# Exploring substitutions in a minibinder against proteasome subunit 9

The target was 26S proteasome non-ATPase regulatory subunit 9, from Fungi incertae sedis.

Target sequence: MTGATHADLLARAQHLVREKDAIEANIREFEAVLQSQKVGMDDPLVDREGFPRGDVDIYAVRHARTTIIRLRNDLKAKMSEIESALHAVHTQAQLEKNMAGTQPPARPTEDIPFAAINGVAPDSPANEAGLERGDKVVRFGHVDVTNHQGLKALSDLVAVSENKIIRVLVLRDNTPKTLFVTPHKWSGRGMLG

Starting minibinder: DISANLILDDDDDYGITSYLFYVDDDDDVYYYIVYILKDEDGDETIIIMYYDRDGNLIRIYIR

The two are predicted to dock like this:
Amino acid sequence: MTGATHADLLARAQHLVREKDAIEANIREFEAVLQSQKVGMDDPLVDREGFPRGDVDIYAVRHARTTIIRLRNDLKAKMSEIESALHAVHTQAQLEKNMAGTQPPARPTEDIPFAAINGVAPDSPANEAGLERGDKVVRFGHVDVTNHQGLKALSDLVAVSENKIIRVLVLRDNTPKTLFVTPHKWSGRGMLG
Amino acid sequence: DISANLILDDDDDYGITSYLFYVDDDDDVYYYIVYILKDEDGDETIIIMYYDRDGNLIRIYIR
């Protein structure tokens, strides 16, 4: 990956998605075999007396079940590859902008936002903390422009931070502002708002 | 609802923007992240990654 461009990484991600689609198509094919035999993955293939069922093709069903299990594992691995490839694309793009900037770099913090607040639900933990629409997030706990993984790192941090204070640095009207957010359950979605 | 705004490379390059959304009408999906990838020709690719409550990736859509 040393020297890979943003475009090369994107092309790889698109290729991996096509492979994912092929795996999904294969799973559907073998699921159709099970459906044609009127059994699922776990239905018994013997009767109550222990004799093989005469109403199913036992070889075809066992082969389909085994194949579906293998394909589901392949799918999970492929999806992980796609996620990693996309996060690499995302990280590379942000790093290239920072490193290649024709503007003078920001002072220490870099003051490089990675997120914007597009809405704050009333009575939410975000609202209680003083987050406002238009805030540009520079740091959310340990999360910054270099590691936010397309906002997934922020979501993961919130998920493990119920009732714990997270220090958040935003730019509001181009002025740094430190806020303290405590994720918690509330009447709306998620633990942030 | 918090979204990320990646700094787009405006000099005939392309960039990526992501948005975080929570879902309340699906038993399996808890949140999803939309990625909008713009290449240097201006063509956009949209990728949506769907996650469960444990942060596991369970579905991907690309257009």

All structures and effects on binding described here were computed, and none was measured.

## Design 1: positions 35 and 59

Phenylalanine in place of Tyr35 and histidine in place of Arg59 left predicted affinity about the same. Without its hydroxyl, the ring at 35 stayed against target Gly150 but exchanged target Leu86 for His90. Position 59 remained peripheral, only grazing the target with either side chain. Neither substitution was kept.

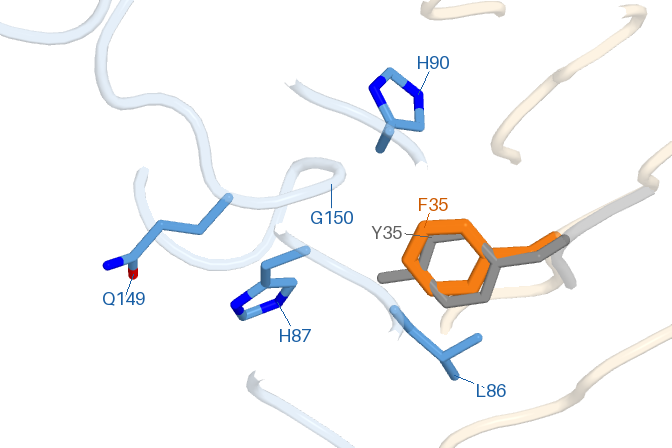
Phenylalanine in place of Tyr35 near target Leu86, His90 and Gly150, with the old side chain gray, the new one orange and target residues blue. Dashes in these pictures mark polar contacts in a single prediction; the text counts only contacts that most of the models share.

## Design 2: positions 59 and 60

With alanine in place of Arg59 and valine in place of Ile60, computed binding was essentially unchanged. The shorter valine lost target Ile82 but still lay against Lys20 and Met79, and its backbone gained a hydrogen bond to that lysine. Alanine, like arginine, merely brushed target Met79. The starting sequence remained the best design so far.

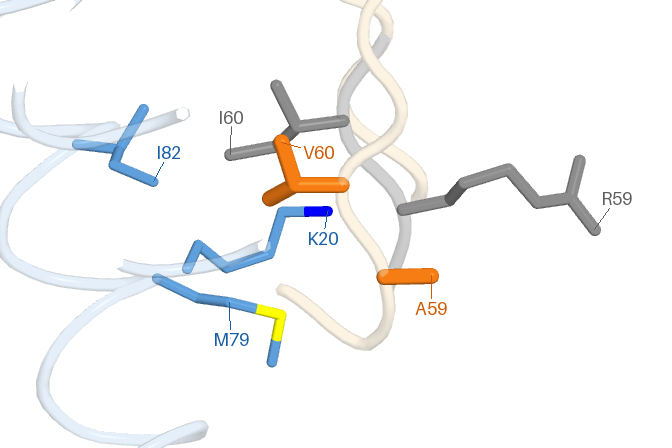
Valine in place of Ile60 and alanine in place of Arg59, with target Lys20, Met79 and Ile82.

## Design 3: positions 3, 8 and 62

Aspartate in place of Ser3, tyrosine in place of Leu8 and serine in place of Ile62 gave a better predicted binder. Asp3 and Tyr8 came just within reach of the target, while Ser62 gave up isoleucine's packing on target Val17. The backbone of binder Ile60 gained a hydrogen bond to target Lys20, but other contacts disappeared, leaving no clear explanation. All three substitutions were carried forward.

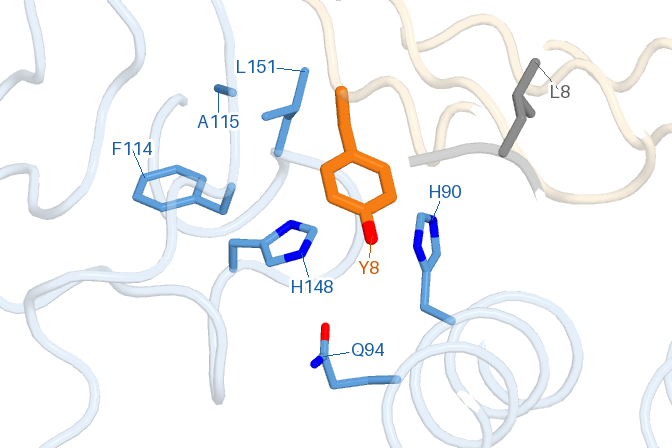
Tyrosine in place of Leu8 near target Ala115 and Leu151, with the old binder laid onto the new pose.

## Design 4: positions 7 and 60

Predicted affinity held steady with lysine in place of Ile7 and valine in place of Ile60. Isoleucine at 7 had only skimmed the target, so little was lost when lysine made no lasting contact. Valine again fell short of target Ile82, this time also losing the backbone hydrogen bond to Lys20. Both were set aside.

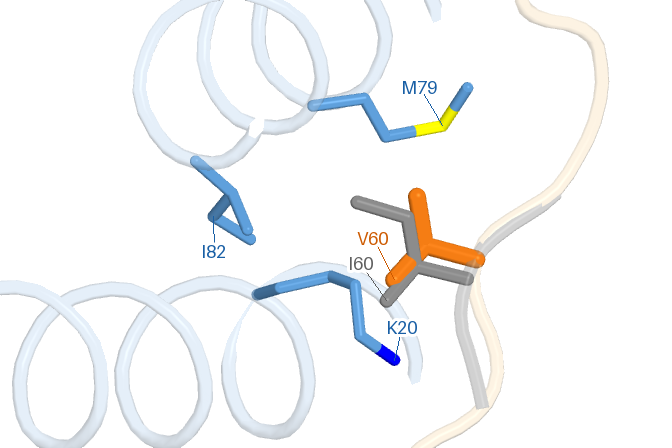
Valine in place of Ile60, with target Lys20, Met79 and Ile82.

## Design 5: position 9

Tyrosine in place of Asp9 increased predicted affinity. The aspartate had made no stable contact, whereas tyrosine lay against target His90 and Gln94 and hydrogen-bonded to the glutamine. A long aromatic side chain with a polar tip probably suited the reach from the binder's first strand to this polar helix face. This became the best design so far.

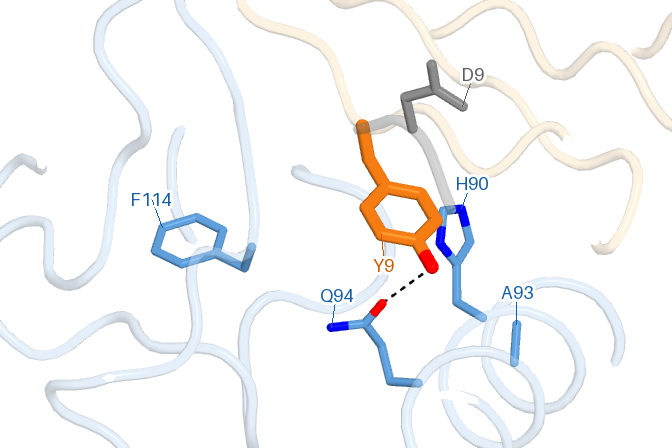
Tyrosine in place of Asp9, beside target His90 and Gln94.

## Design 6: position 22

With serine in place of Tyr22, computed binding went down. On the binder's second strand, tyrosine had hydrogen-bonded to target Ser155 and rested on Arg189 and Gly190. Serine retained a hydroxyl but hardly reached that target loop, suggesting that the ring's size mattered. Tyrosine stayed.

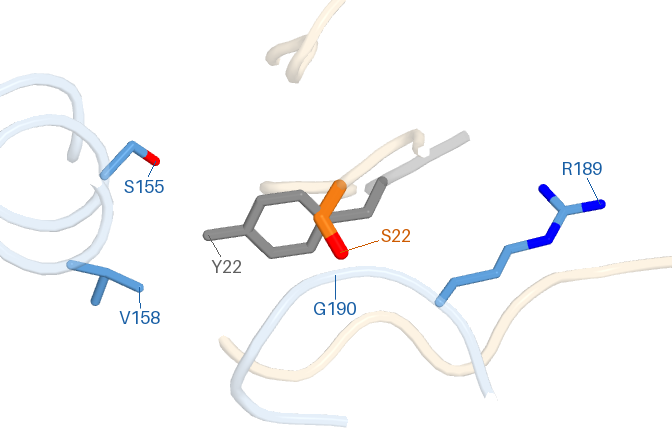
Serine in place of Tyr22, with target Ser155, Arg189 and Gly190.

## Design 7: positions 1, 6 and 22

Glutamine in place of Asp1, methionine in place of Leu6 and phenylalanine in place of Tyr22 made no real difference to predicted binding. Gln1 picked up target Arg189, and Met6 preserved the backbone hydrogen bond with target Asn118. Phe22 could not hydrogen-bond to target Ser155 but packed against it and Val158, hinting that the hydroxyl was dispensable. The set was not retained.

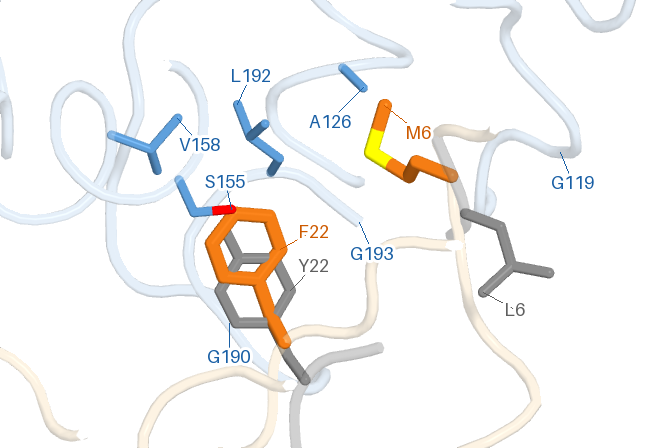
Methionine in place of Leu6 and phenylalanine in place of Tyr22, with target Ala126, Ser155, Val158 and Leu192.

## Design 8: position 7

The design with alanine in place of Ile7 was predicted to bind about as well as the best design so far. Isoleucine, by now resting on target Ile117 and Leu154, gave way to a residue that formed a backbone-to-backbone hydrogen bond with target Ala116. That pairing may have offset the lost nonpolar contact. Ile7 remained.

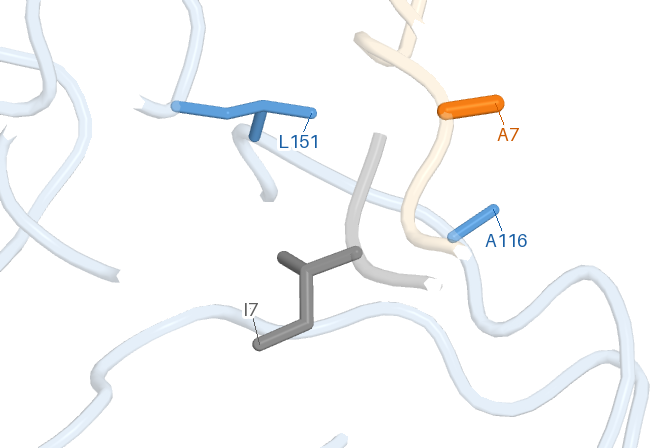
Alanine in place of Ile7 near target Ala116 and Leu151, with the old binder laid onto the new pose.

## Design 9: position 62

Tryptophan in place of Ser62 produced a far poorer predicted binder and was discarded. Serine, on the last strand, had lightly touched target Val17, Lys20 and Asp21; tryptophan spread across Leu10, Ala13, Gln14 and Val17. Binder Ile60 lost its backbone hydrogen bond to target Lys20, so the large ring may have gained its contacts by displacing the strand.

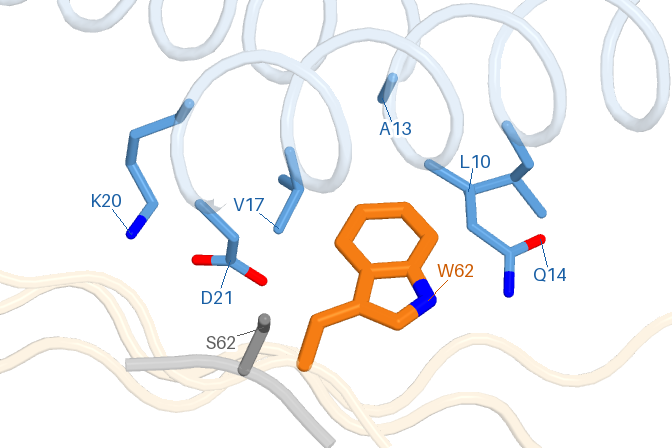
Tryptophan in place of Ser62, with target Leu10, Ala13, Gln14 and Val17.

## Design 10: positions 11, 22 and 49

Computed binding went up with asparagine in place of Asp11, phenylalanine in place of Tyr22 and leucine in place of Met49. Where aspartate had only grazed target Ala93, asparagine hydrogen-bonded to its backbone, as an amide donor can. Phe22 again moved onto target Ser155 and Val158, and Leu49 maintained methionine's contacts with target Glu83 and Leu86. Binder Asp24 also gained a hydrogen bond to the backbone of target Gly190. The three were carried forward, their individual contributions unresolved.

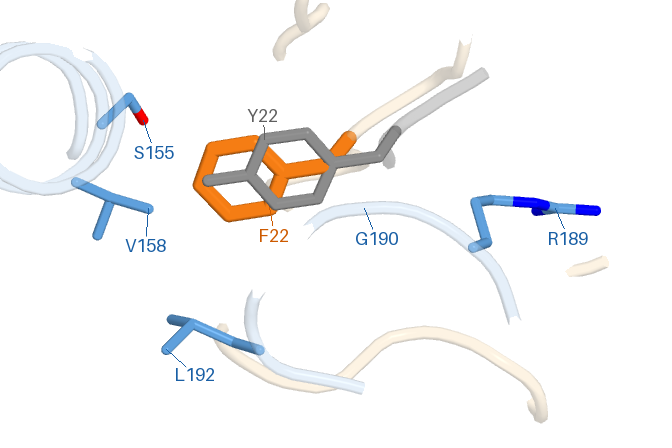
Phenylalanine in place of Tyr22, with target Ser155, Val158, Arg189 and Gly190.

## Design 11: positions 20, 31 and 57

Methionine in place of Leu20, histidine in place of Tyr31 and methionine in place of Leu57 decreased predicted affinity. Both methionines preserved the leucines' contacts, and Met20 added target Leu154. His31 hydrogen-bonded to target Ser155, but tyrosine's bond to Asp156 was gone. Binder Arg53 also lost its hydrogen bond to target Ala159 and approached the like-charged Lys185. These polar changes may explain the decline, and the set was dropped.

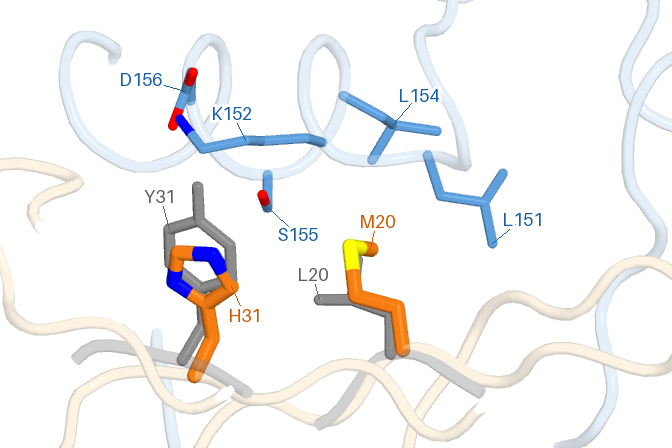
Methionine in place of Leu20 and histidine in place of Tyr31, with target Leu151, Leu154, Ser155 and Asp156.

## Design 12: positions 3, 53 and 62

With lysine in place of Asp3, tyrosine in place of Arg53 and glutamate in place of Ser62, the design was predicted to bind far worse. Position 3 stayed marginal. Tyr53 lost arginine's salt bridge with target Glu162 and its hydrogen bond to the Ala159 backbone, while Glu62 put a negative charge near target Asp21. Either electrostatic change could have been costly. None was kept.

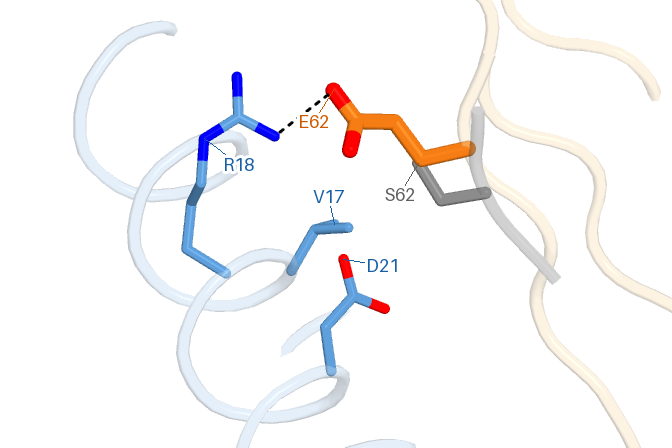
Glutamate in place of Ser62, with target Val17, Arg18 and Asp21.

## Design 13: position 49

Tyrosine in place of Leu49 sharply decreased predicted affinity. Leucine, on the fourth strand, had fitted against target Glu83 and Leu86, as methionine had before it. With tyrosine the binder could not be placed reliably, so its contacts were uncertain, but the rigid ring was plausibly too bulky for this site. Leucine stayed.

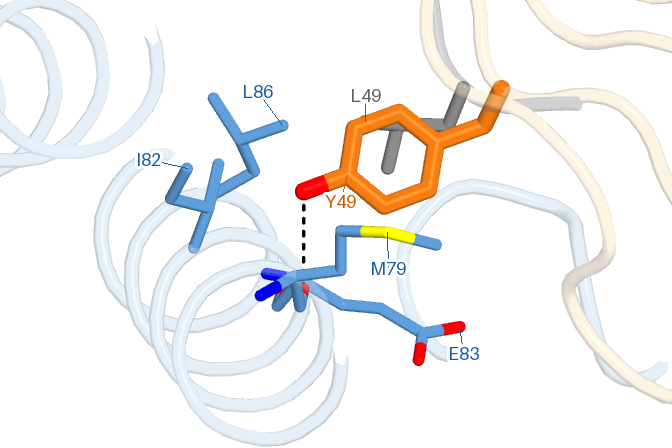
Tyrosine in place of Leu49, with target Met79, Ile82, Glu83 and Leu86.

## Design 14: positions 23 and 57

Alanine in place of Val23 and arginine in place of Leu57 made a poorer predicted binder. Position 23 remained at the fringe. Arg57 still lay on target Met79, adding a hydrogen bond to Ser80 and a salt bridge with Glu83. However, binder Asp24 lost its bond to target Gly190, and binder Tyr14 slipped off target Val89 and Gln92. Such losses may have outweighed the new charge pair, and neither substitution was retained.

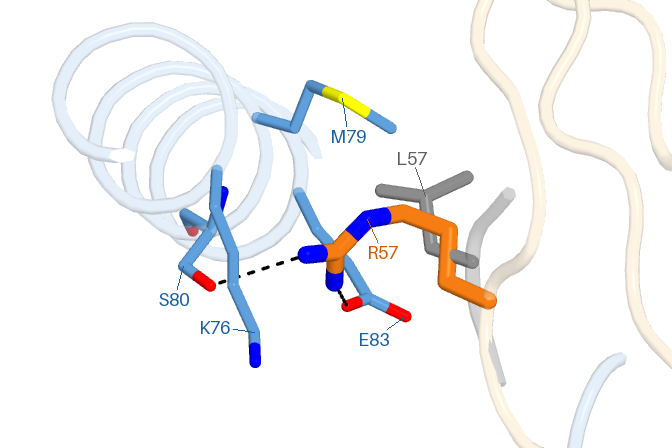
Arginine in place of Leu57, with target Met79, Ser80 and Glu83.

## Design 15: position 13

Glutamate in place of Asp13 left computed binding much as it was. Neither acidic side chain engaged the target consistently from this loop. Binder Lys38 and Asp39 lost contacts with target His6 and Leu10, respectively, at no evident cost. Aspartate remained.

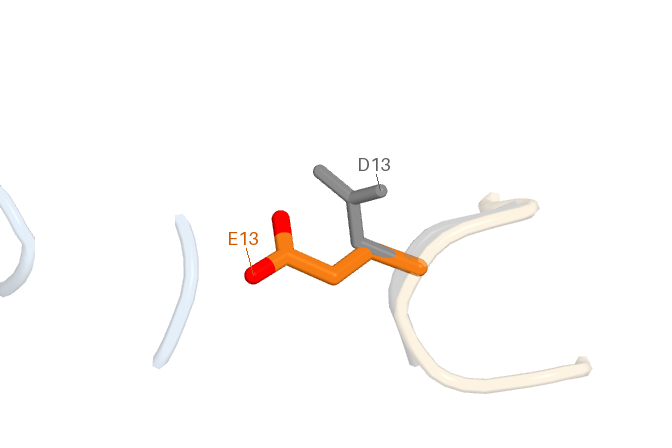
Glutamate in place of Asp13, with no target residue close enough to be drawn.

## Design 16: positions 14, 38 and 51

Computed binding went down steeply with methionine in place of Tyr14, glutamine in place of Lys38 and leucine in place of Tyr51. Tyr14 had covered a broad patch including target His6, Val89, Ala93 and Glu96, of which methionine held only His6 and Ala93. Gln38 lost a backbone hydrogen bond to target His6, and Leu51 lost tyrosine's hydrogen bond to target Glu83 and packing on Lys152. Removing the rings probably contributed, though neither was tested alone. All three were discarded.

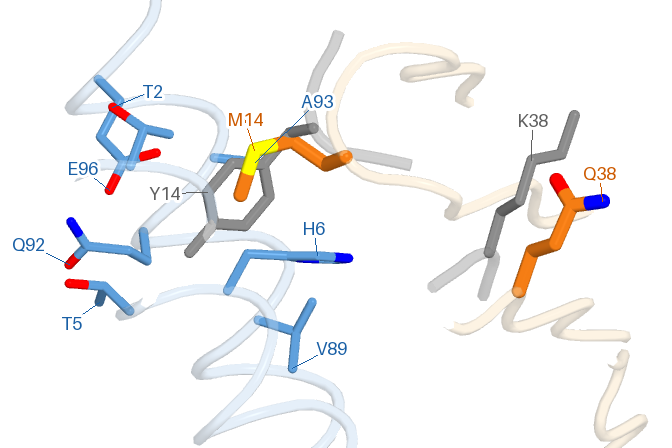
Methionine in place of Tyr14 and glutamine in place of Lys38, with target His6, Val89, Ala93 and Glu96.

## Design 17: positions 6 and 60

With methionine in place of both Leu6 and Ile60, predicted affinity increased. Met6 exchanged target Val120 for Ile117 while keeping Ala126, Leu192, Gly193 and the backbone pairing with Asn118. Met60 still covered target Lys20, Met79 and Ile82, although its backbone hydrogen bond was lost. Flexible side chains may have fitted these largely nonpolar patches better, but the contacts did not single out either substitution. This became the best design so far.

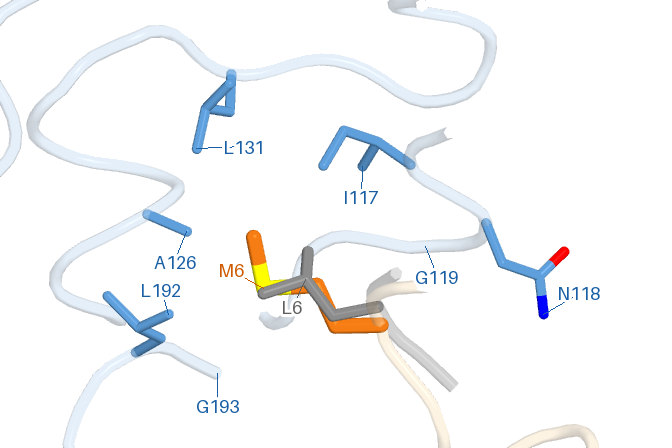
Methionine in place of Leu6, with target Ile117, Asn118, Ala126 and Leu192.

## Design 18: positions 22, 24 and 59

Glutamine in place of Phe22, serine in place of Asp24 and leucine in place of Arg59 gave a much poorer predicted binder. Gln22 left target Ser155 and Val158, Ser24 lost the hydrogen bond to target Gly190, and position 59 stayed peripheral. The binder shifted, and its Met6 lost contact with target Ile117, Asn118 and Ala126. The result was consistent with position 22 needing a ring, though Ser24 could also have mattered. The set was rejected.

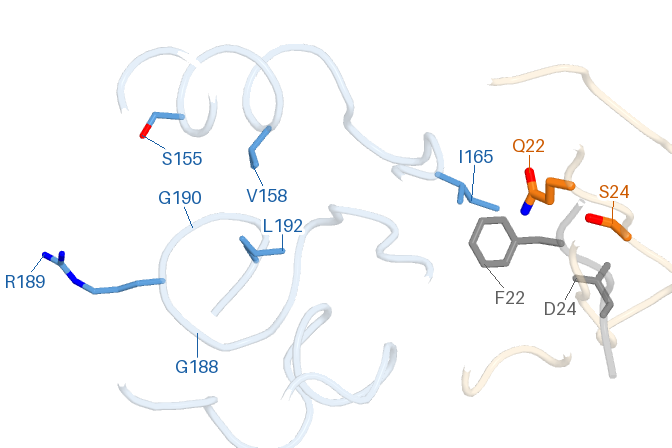
Glutamine in place of Phe22 and serine in place of Asp24, with target Ser155, Val158 and Gly190.

## What the predictions favor

Design 17 was the best overall, and was predicted to bind far better than the starting minibinder.

Final sequence: DIDANMIYYDNDDYGITSYLFFVDDDDDVYYYIVYILKDEDGDETIIILYYDRDGNLIRMYSR

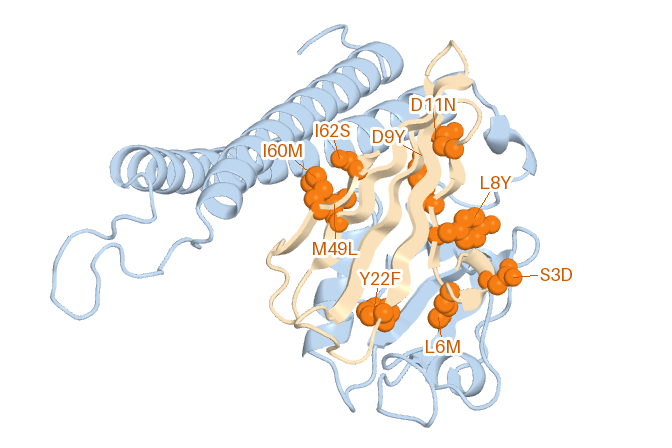
The final complex, with the target pale blue, the binder pale orange and side chains that differ from the start as orange spheres.

The predictions favored a binder whose strands and loops covered several target patches. Single substitutions gave the clearest guidance: tyrosine at binder position 9 beside target His90, a ring at 22 near target Ser155, and a medium aliphatic residue at 49 against target Glu83 and Leu86.

Combined substitutions supported, less directly, methionine at binder positions 6 and 60 on nonpolar patches, asparagine at 11, and tyrosines at 14, 31 and 51. They also favored Asp24 and Arg53 as partners for target Gly190 and Glu162, respectively. In the final model, binder positions 6 and 8 paired with the target backbone at Asn118 and Ala116, while the small, polar Ser62 hydrogen-bonded to target Lys20 and Asp21. Binder positions 7 and 13 tolerated the changes tried.

The predictions argued against tyrosine at binder position 49, tryptophan at 62, serine at 22 and, more tentatively, negative charge near target Asp21. Added packing or a new salt bridge did not ensure better predicted binding when contacts elsewhere were lost.